Nanobody mutations at the aromatic face of a probable cold shock protein A

A binder at this site had to cover exposed aromatic rings on a β-sheet while accommodating the charged and polar groups around them. The target was a bacterial probable cold shock protein A, and the binder was a 124-residue nanobody. All structures were predicted, and every verdict on binding came from computed assessment of the interface rather than experiment.

Target sequence: MQQGIVKWFNAEKGFGFISPDDGSADIFVHYTEIVGSGFRTLEEDQRVEFEVGRSAKGLQAQRVTLLGA

Starting nanobody: QVKLEESGGGLVQAGGSLRLSCAASERIDSGNPRAWFRQAPGAEREFVAVIDDSNGSTYYADSVKGRFTISRDNAKVTVYLQMNNLKREDTAVYFCAVIEASRGLSPDSFKFYWGQGTQVTVSS

Folding the sequences together gives this model.
Amino acid sequence: MQQGIVKWFNAEKGFGFISPDDGSADIFVHYTEIVGSGFRTLEEDQRVEFEVGRSAKGLQAQRVTLLGA
Amino acid sequence: QVKLEESGGGLVQAGGSLRLSCAASERIDSGNPRAWFRQAPGAEREFVAVIDDSNGSTYYADSVKGRFTISRDNAKVTVYLQMNNLKREDTAVYFCAVIEASRGLSPDSFKFYWGQGTQVTVSS
Repeated sequence: MQQGIVKWFNAEKGFGFISPDDGSADIFVHYTEIVGSGFRTLEEDQRVEFEVGRSAKGLQAQRVTLLGA
Repeated sequence: QVKLEESGGGLVQAGGSLRLSCAASERIDSGNPRAWFRQAPGAEREFVAVIDDSNGSTYYADSVKGRFTISRDNAKVTVYLQMNNLKREDTAVYFCAVIEASRGLSPDSFKFYWGQGTQVTVSS
């Protein structure tokens, strides 16, 4: 599990990029990997916890959970 | 079937500038975002910049912010990457992409279409 900040997210298309806290390259996130129910979306500057997954499509964030109070 | 072709790569001294182009074989007018990625030898392909075709919104990796600018022509056929103040760390093959994504129920609701890449080499 890693932590990062959502830097850009297109709510209509359901994808965006997360900037990891460790300074590694920004990572693609698709809305289907956002943990939860209802309309799964992210907003700029939200802090998240996630796993880095590799697939035939490349690296992506998986099991993305919002962090907050 | 969209084909993407990158051009504008080459050898440049540190501190210099290059402008990359990515031409699509046909008009991309569906509002699919266009992006640039890069890959150094032995590394994973990494995000550089994205432009949302529908509203022109842009986002840049921190490593290039303030130095690189992504843009597009009005016909939405060609996207550009203006690269200024180049550093040795920018040496990589640069790939353009079209990101097809939607809010479908399928786990395969997104796809990247890639170009063949153009080499950028920044010398000391």

Numbering is sequential along each chain, not by an antibody scheme. Mutations always refer to the nanobody, and the starting sequence served as the first lead.

Design 1. P33A/P107G/S109P/F110Y altered CDR1 and CDR3. P33 had packed on target F15, P107 and S109 had grazed target K57 and H30 respectively, and F110 had rested on target F28, H30 and K57. The calculation favored the design, which became the current lead. A33 retained its packing and G107 made no steady contact. Y110 added a hydrogen bond to target Q60, and P109 a backbone bond to target H30. Either bond may have helped.

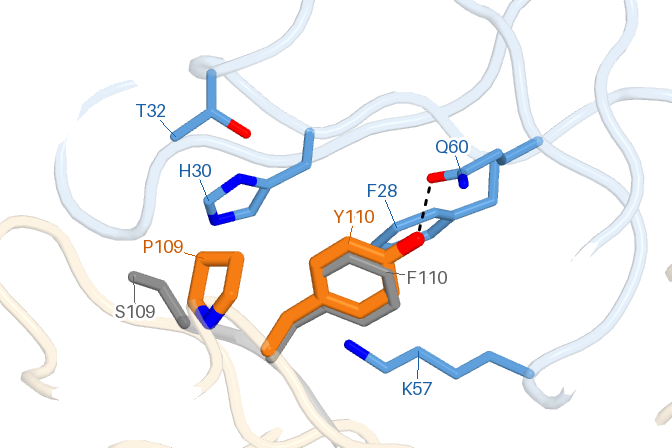
F110Y and S109P near target F28, H30, T32, K57 and Q60, with old side chains gray, new ones orange and target residues blue. Only one of the repeated predictions is pictured each time, with dashes for its possible hydrogen bonds; the text counts only contacts that most of the models share.

Design 2. R103T/Y110F replaced the new tyrosine and a CDR3 arginine that had packed on target G14, Y31 and F39 and bonded to the target backbone. The calculation was indifferent, so the lead stood. T103 made no steady contact, while F110 kept its packing without the bond to target Q60. New backbone bonds to target K13 and H30 may have offset the losses.

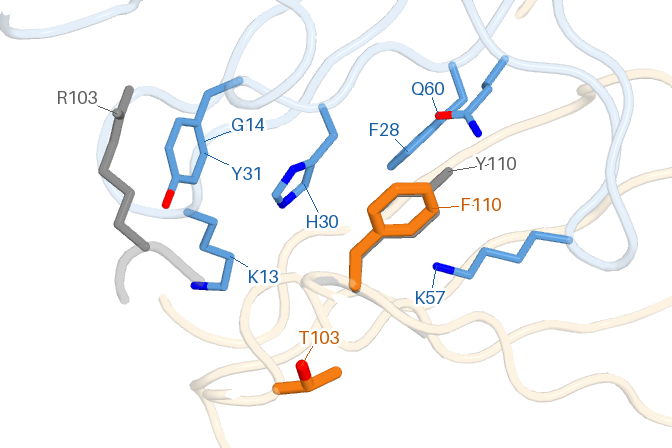
Y110F and R103T with target K13, G14, F28, H30, Y31, K57 and Q60.

Design 3. G31N/D52K/I99T/R103G changed all three CDRs. Besides R103, it replaced G31, which had skimmed target K13; D52, which had contacted target W8 and N10 and formed a salt bridge with K13; and I99, which had packed on target F15 and F28. It was strongly disfavored, and no reliable complex emerged. Charge reversal beside target K13 was one plausible cause.

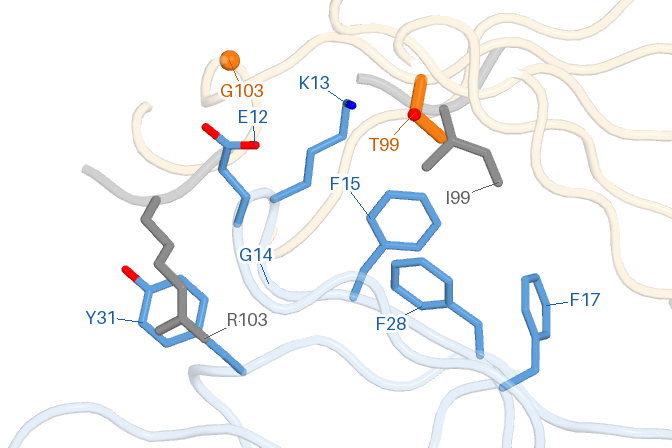
R103G and I99T, overlaid on the earlier design's pose, with target K13, F15, F17, F28 and Y31.

Design 4. R103K/Y110M revisited the arginine near target Y31 and the tyrosine on target F28, H30 and K57. The calculation strongly disfavored this pair. K103 made no steady contact, and M110 reached target F15 but lost the K57 packing and Q60 bond. Since design 2 had tolerated losing the arginine, removal of the ring was the likelier cause.

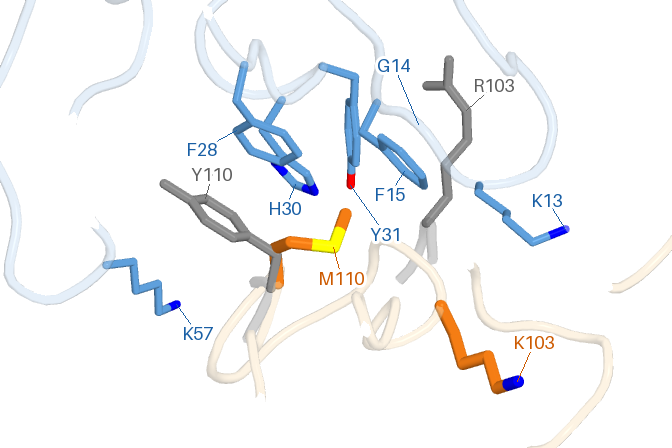
Y110M and R103K with target F15, F28, H30, Y31 and K57.

Design 5. A101F/G104S enlarged two CDR3 residues: A101 had packed on target F15, and G104 had brushed target Y31. This design was favored and became the current lead, retaining the mutations of design 1. F101 spanned target K13, F15 and H30, whereas S104 made no steady contact. Nanobody D62 gained a salt bridge with target K7, although some contacts with target W8 and F17 disappeared. Broader coverage by the new ring probably contributed.

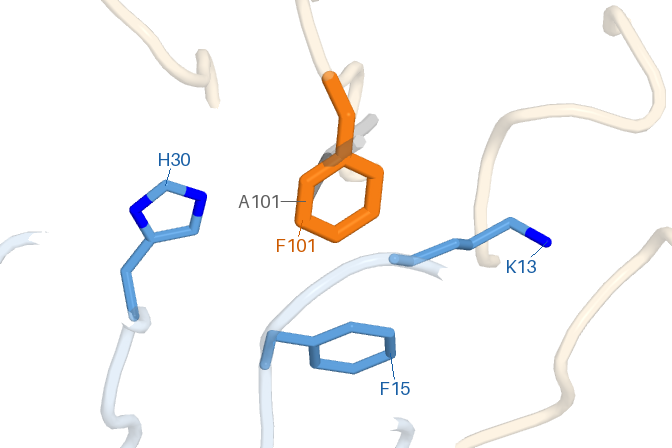
A101F with target K13, F15 and H30.

Design 6. G31E/Y110V replaced the glycine bordering target K13 and the tyrosine on target F28, H30 and K57. The calculation disfavored it. E31 formed no salt bridge, and V110 lost the packing on target K57 and the bond to Q60. Valine was probably too short to do the ring's work.

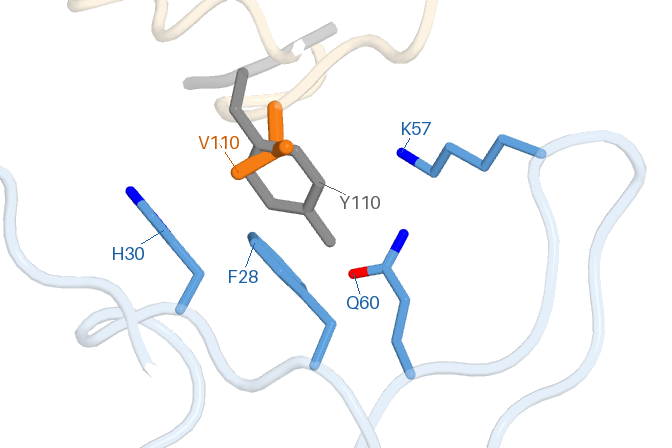
Y110V with target F28, H30, K57 and Q60.

Design 7. In S30F/A33S/Y110F/F112Q, the original S30 had grazed target K13, A33 had packed on target F15, and both CDR3 rings had contacted target F28 and K57. The combination was heavily disfavored and gave no dependable binding mode. Y110F had been tolerated earlier, which cast suspicion on the other mutations, including the polar replacements at 33 and 112.

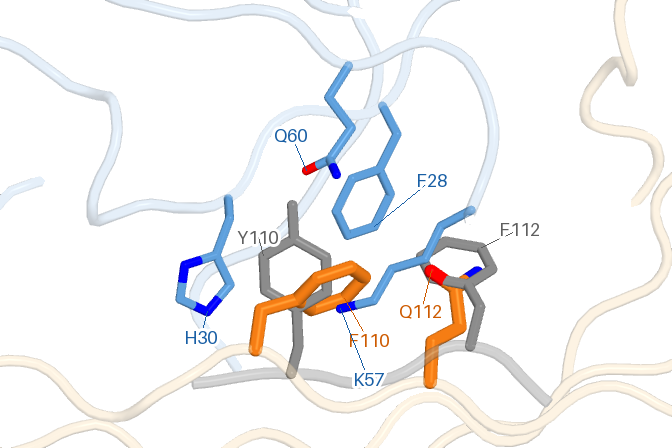
Y110F and F112Q with target F28, H30, K57 and Q60.

Design 8. D52L/R103N removed the CDR2 aspartate bonded to target N10 and K13, along with R103, which had no steady contact in the current lead. The calculation disfavored this by a wide margin. N103 remained unengaged. L52 packed on target N10 and F15, while nanobody A33 and V50 lost contact with that ring. As design 3 had hinted, this polar spot appeared to suit a carboxylate.

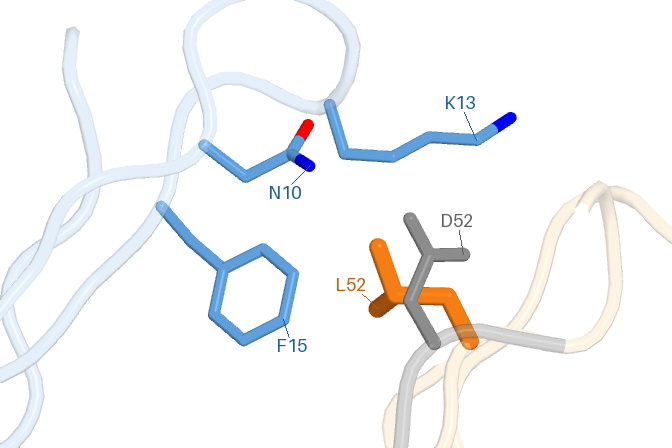
D52L with target N10, K13 and F15.

Design 9. S54L/Y59L changed two CDR2 residues. S54 had hydrogen-bonded to target K13, and Y59 had packed on target K7, W8, F17 and D26, also bonding to D26. The design was disfavored. L54 only brushed the target, and L59 kept its packing except on target D26. Both side-chain hydrogen bonds were lost, which probably outweighed new ones nearby.

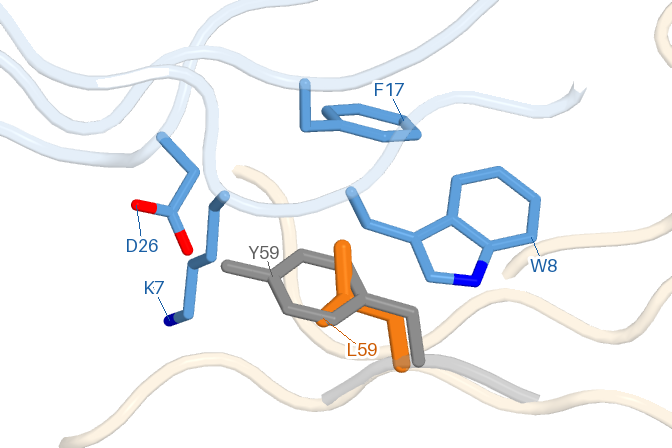
Y59L with target K7, W8, F17 and D26.

Design 10. N32W/V50W/Y59Q/Y110I replaced both interface tyrosines, N32 at the edge of target K13, and V50, which had sat against target W8, F15 and F17. It was sharply disfavored, with no trustworthy pose. Tryptophan may have overcrowded position 50, but losing both tyrosine rings could also have been responsible.

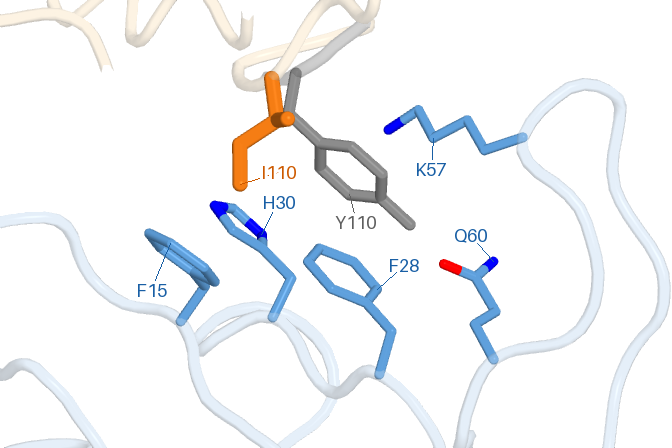
Y110I with target F15, F28, H30, K57 and Q60.

Design 11. I28P/G31N altered CDR1, where I28 had made no steady contact and G31 had only skimmed target K13. The calculation showed no clear preference, and the lead was kept. The new residues remained equally peripheral, which probably explained the tolerance.

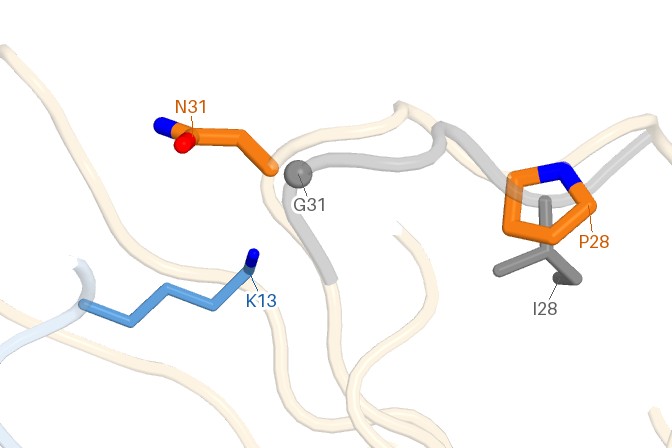
G31N and I28P with target K13.

Design 12. S30A/V50P/I99M/Y110S changed S30 beside target K13, V50 on the target's aromatic cluster, and I99 and Y110, both on target F28. The calculation weighed heavily against it. A30 gained a backbone bond to target K13, P50 lost target F15, and M99 shifted from target F28 to F15. S110 kept only its backbone bond to target K57, suggesting that this bond was insufficient without packing.

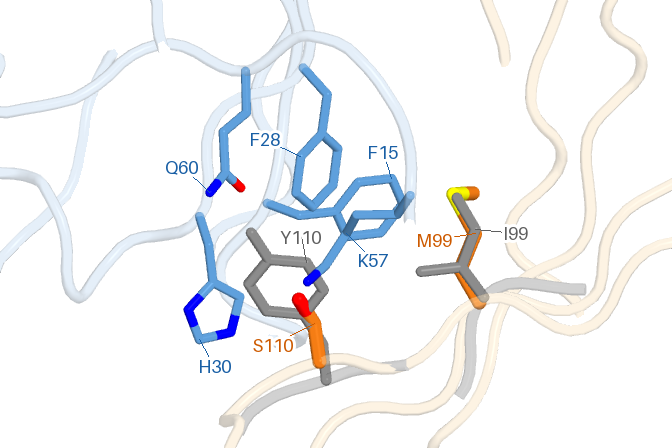
Y110S and I99M with target F15, F28, H30, K57 and Q60.

Design 13. S30T/N32Y/S57Q/F112L replaced three residues that had grazed target K13 or W8, and F112, which had packed on target F28 and K57. It was strongly disfavored. The first three positions remained marginal, while L112 held target K57 but lost F28. That missing aromatic contact was the most visible explanation.

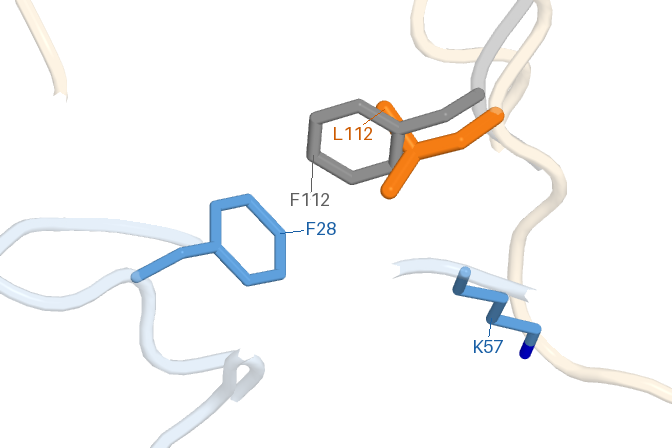
F112L with target F28 and K57.

Design 14. G31N/R34M/R103P/L105S combined the glycine near target K13 with three positions lacking steady contacts. The design was neither favored nor disfavored, leaving the lead unchanged. N31 packed on target K13 without evident benefit. The others stayed off the target, consistent with their tolerating very different side chains.

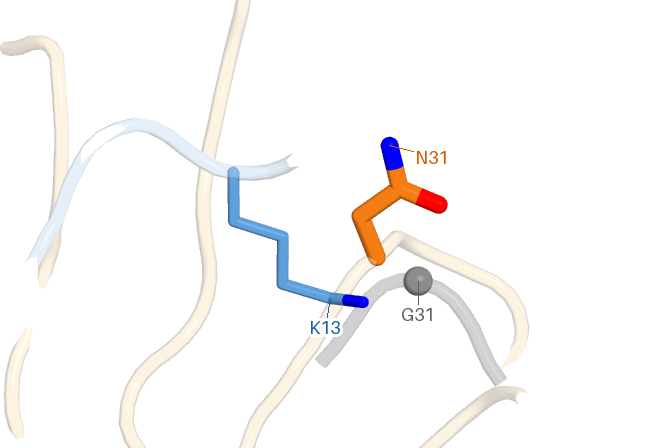
G31N with target K13.

Design 15. Y59D/P109Y replaced the tyrosine spanning target K7, W8, F17 and D26, and the proline packed on target H30 and T32. The calculation strongly disfavored it and found no convincing complex. A carboxylate may have been repelled by target D26, and losing proline may have loosened CDR3.

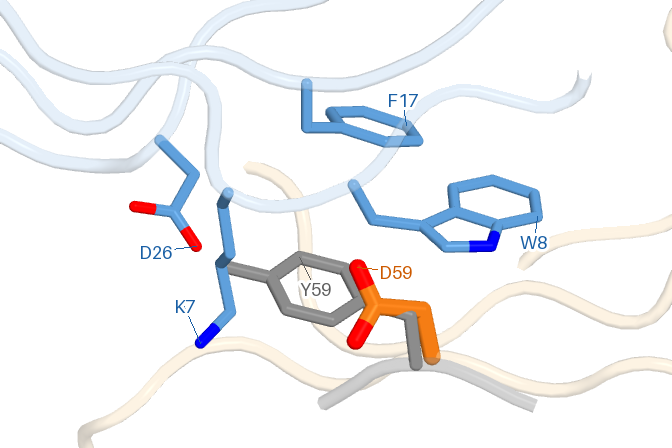
Y59D with target K7, W8, F17 and D26.

Design 16. Y59V/F101W changed the same tyrosine and the phenylalanine covering target K13, F15 and H30. This pair was disfavored by a large margin. V59 retained only target K7 and W8, and W101 merely grazed target K13. Valine seemed too small for its site, and tryptophan too bulky to seat as phenylalanine had.

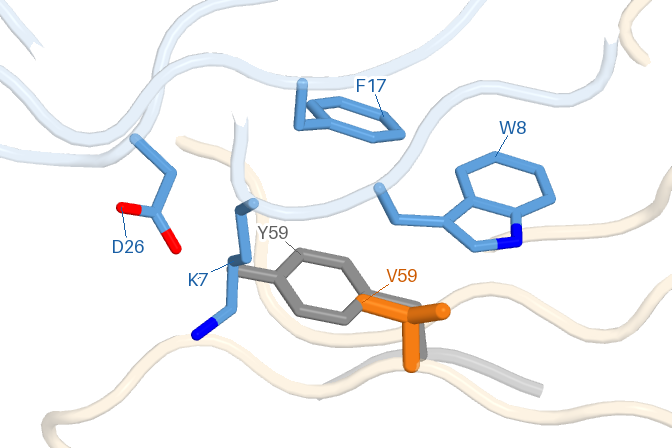
Y59V with target K7, W8, F17 and D26.

Design 17. N32R/A33L/T58S/I99L replaced light contacts with target K13 (N32) and W8 (T58), and packing on target F15 (A33) and F28 (I99). The calculation strongly disfavored the result. R32 and S58 made no steady contact, and L99 hardly reached target F28. L33 packed on target K13 and F15, while nanobody F101 and V50 respectively lost those contacts, suggesting that the added bulk displaced its neighbors.

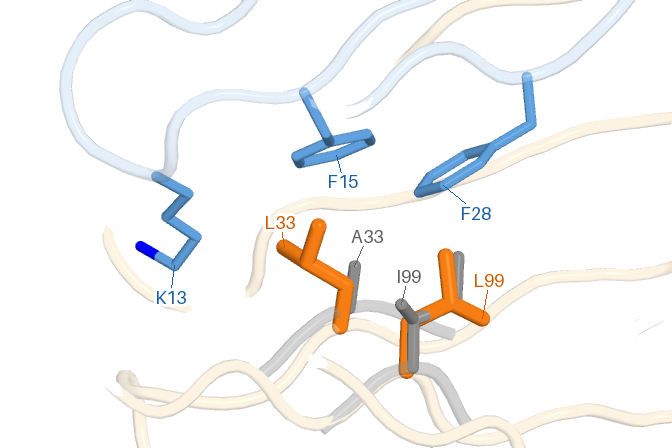
A33L and I99L with target K13, F15 and F28.

Design 5 was the best overall. Carrying P33A/A101F/G104S/P107G/S109P/F110Y, it was strongly favored over the starting nanobody and had a confidently predicted interface.

Final nanobody: QVKLEESGGGLVQAGGSLRLSCAASERIDSGNARAWFRQAPGAEREFVAVIDDSNGSTYYADSVKGRFTISRDNAKVTVYLQMNNLKREDTAVYFCAVIEFSRSLSGDPYKFYWGQGTQVTVSS

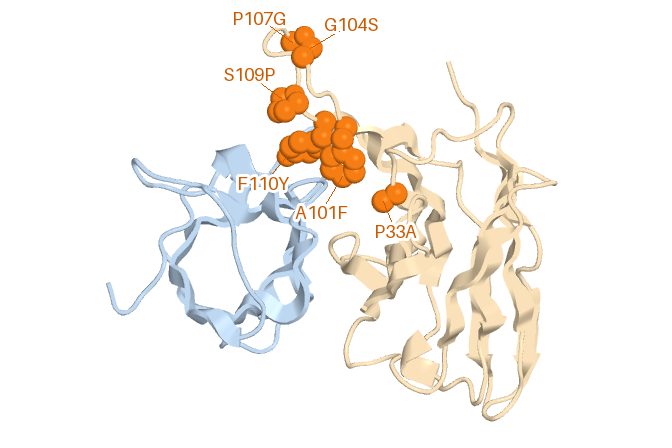
The final complex, with the target pale blue, the nanobody pale orange and side chains differing from the start as orange spheres.

The predictions favored aromatic coverage of this target, edged with matching polar groups, although grouped mutations left individual contributions uncertain. On the nanobody, that meant tyrosine at 59 across target W8, F17 and D26, phenylalanine at 101 over target F15 and H30, and rings at 110 and 112 against target F28 and K57. Tyrosine at 110 also reached target Q60, though phenylalanine was tolerated in one design. Compact A33, V50, I99 and P109 filled the spaces between the rings.

Around the edge, the favored design paired nanobody D52 with target N10 and K13, and nanobody E44, D62 and D108 with target R54, K7 and K57 respectively, the last three pairs untested by mutation. Nanobody positions 28, 31, 34, 103 and 105 accepted some substitutions without gain. The predictions argued against replacing the interface rings with nonaromatic side chains, removing the negative charge at 52, or adding bulk beyond alanine at 33, valine at 50 or phenylalanine at 101.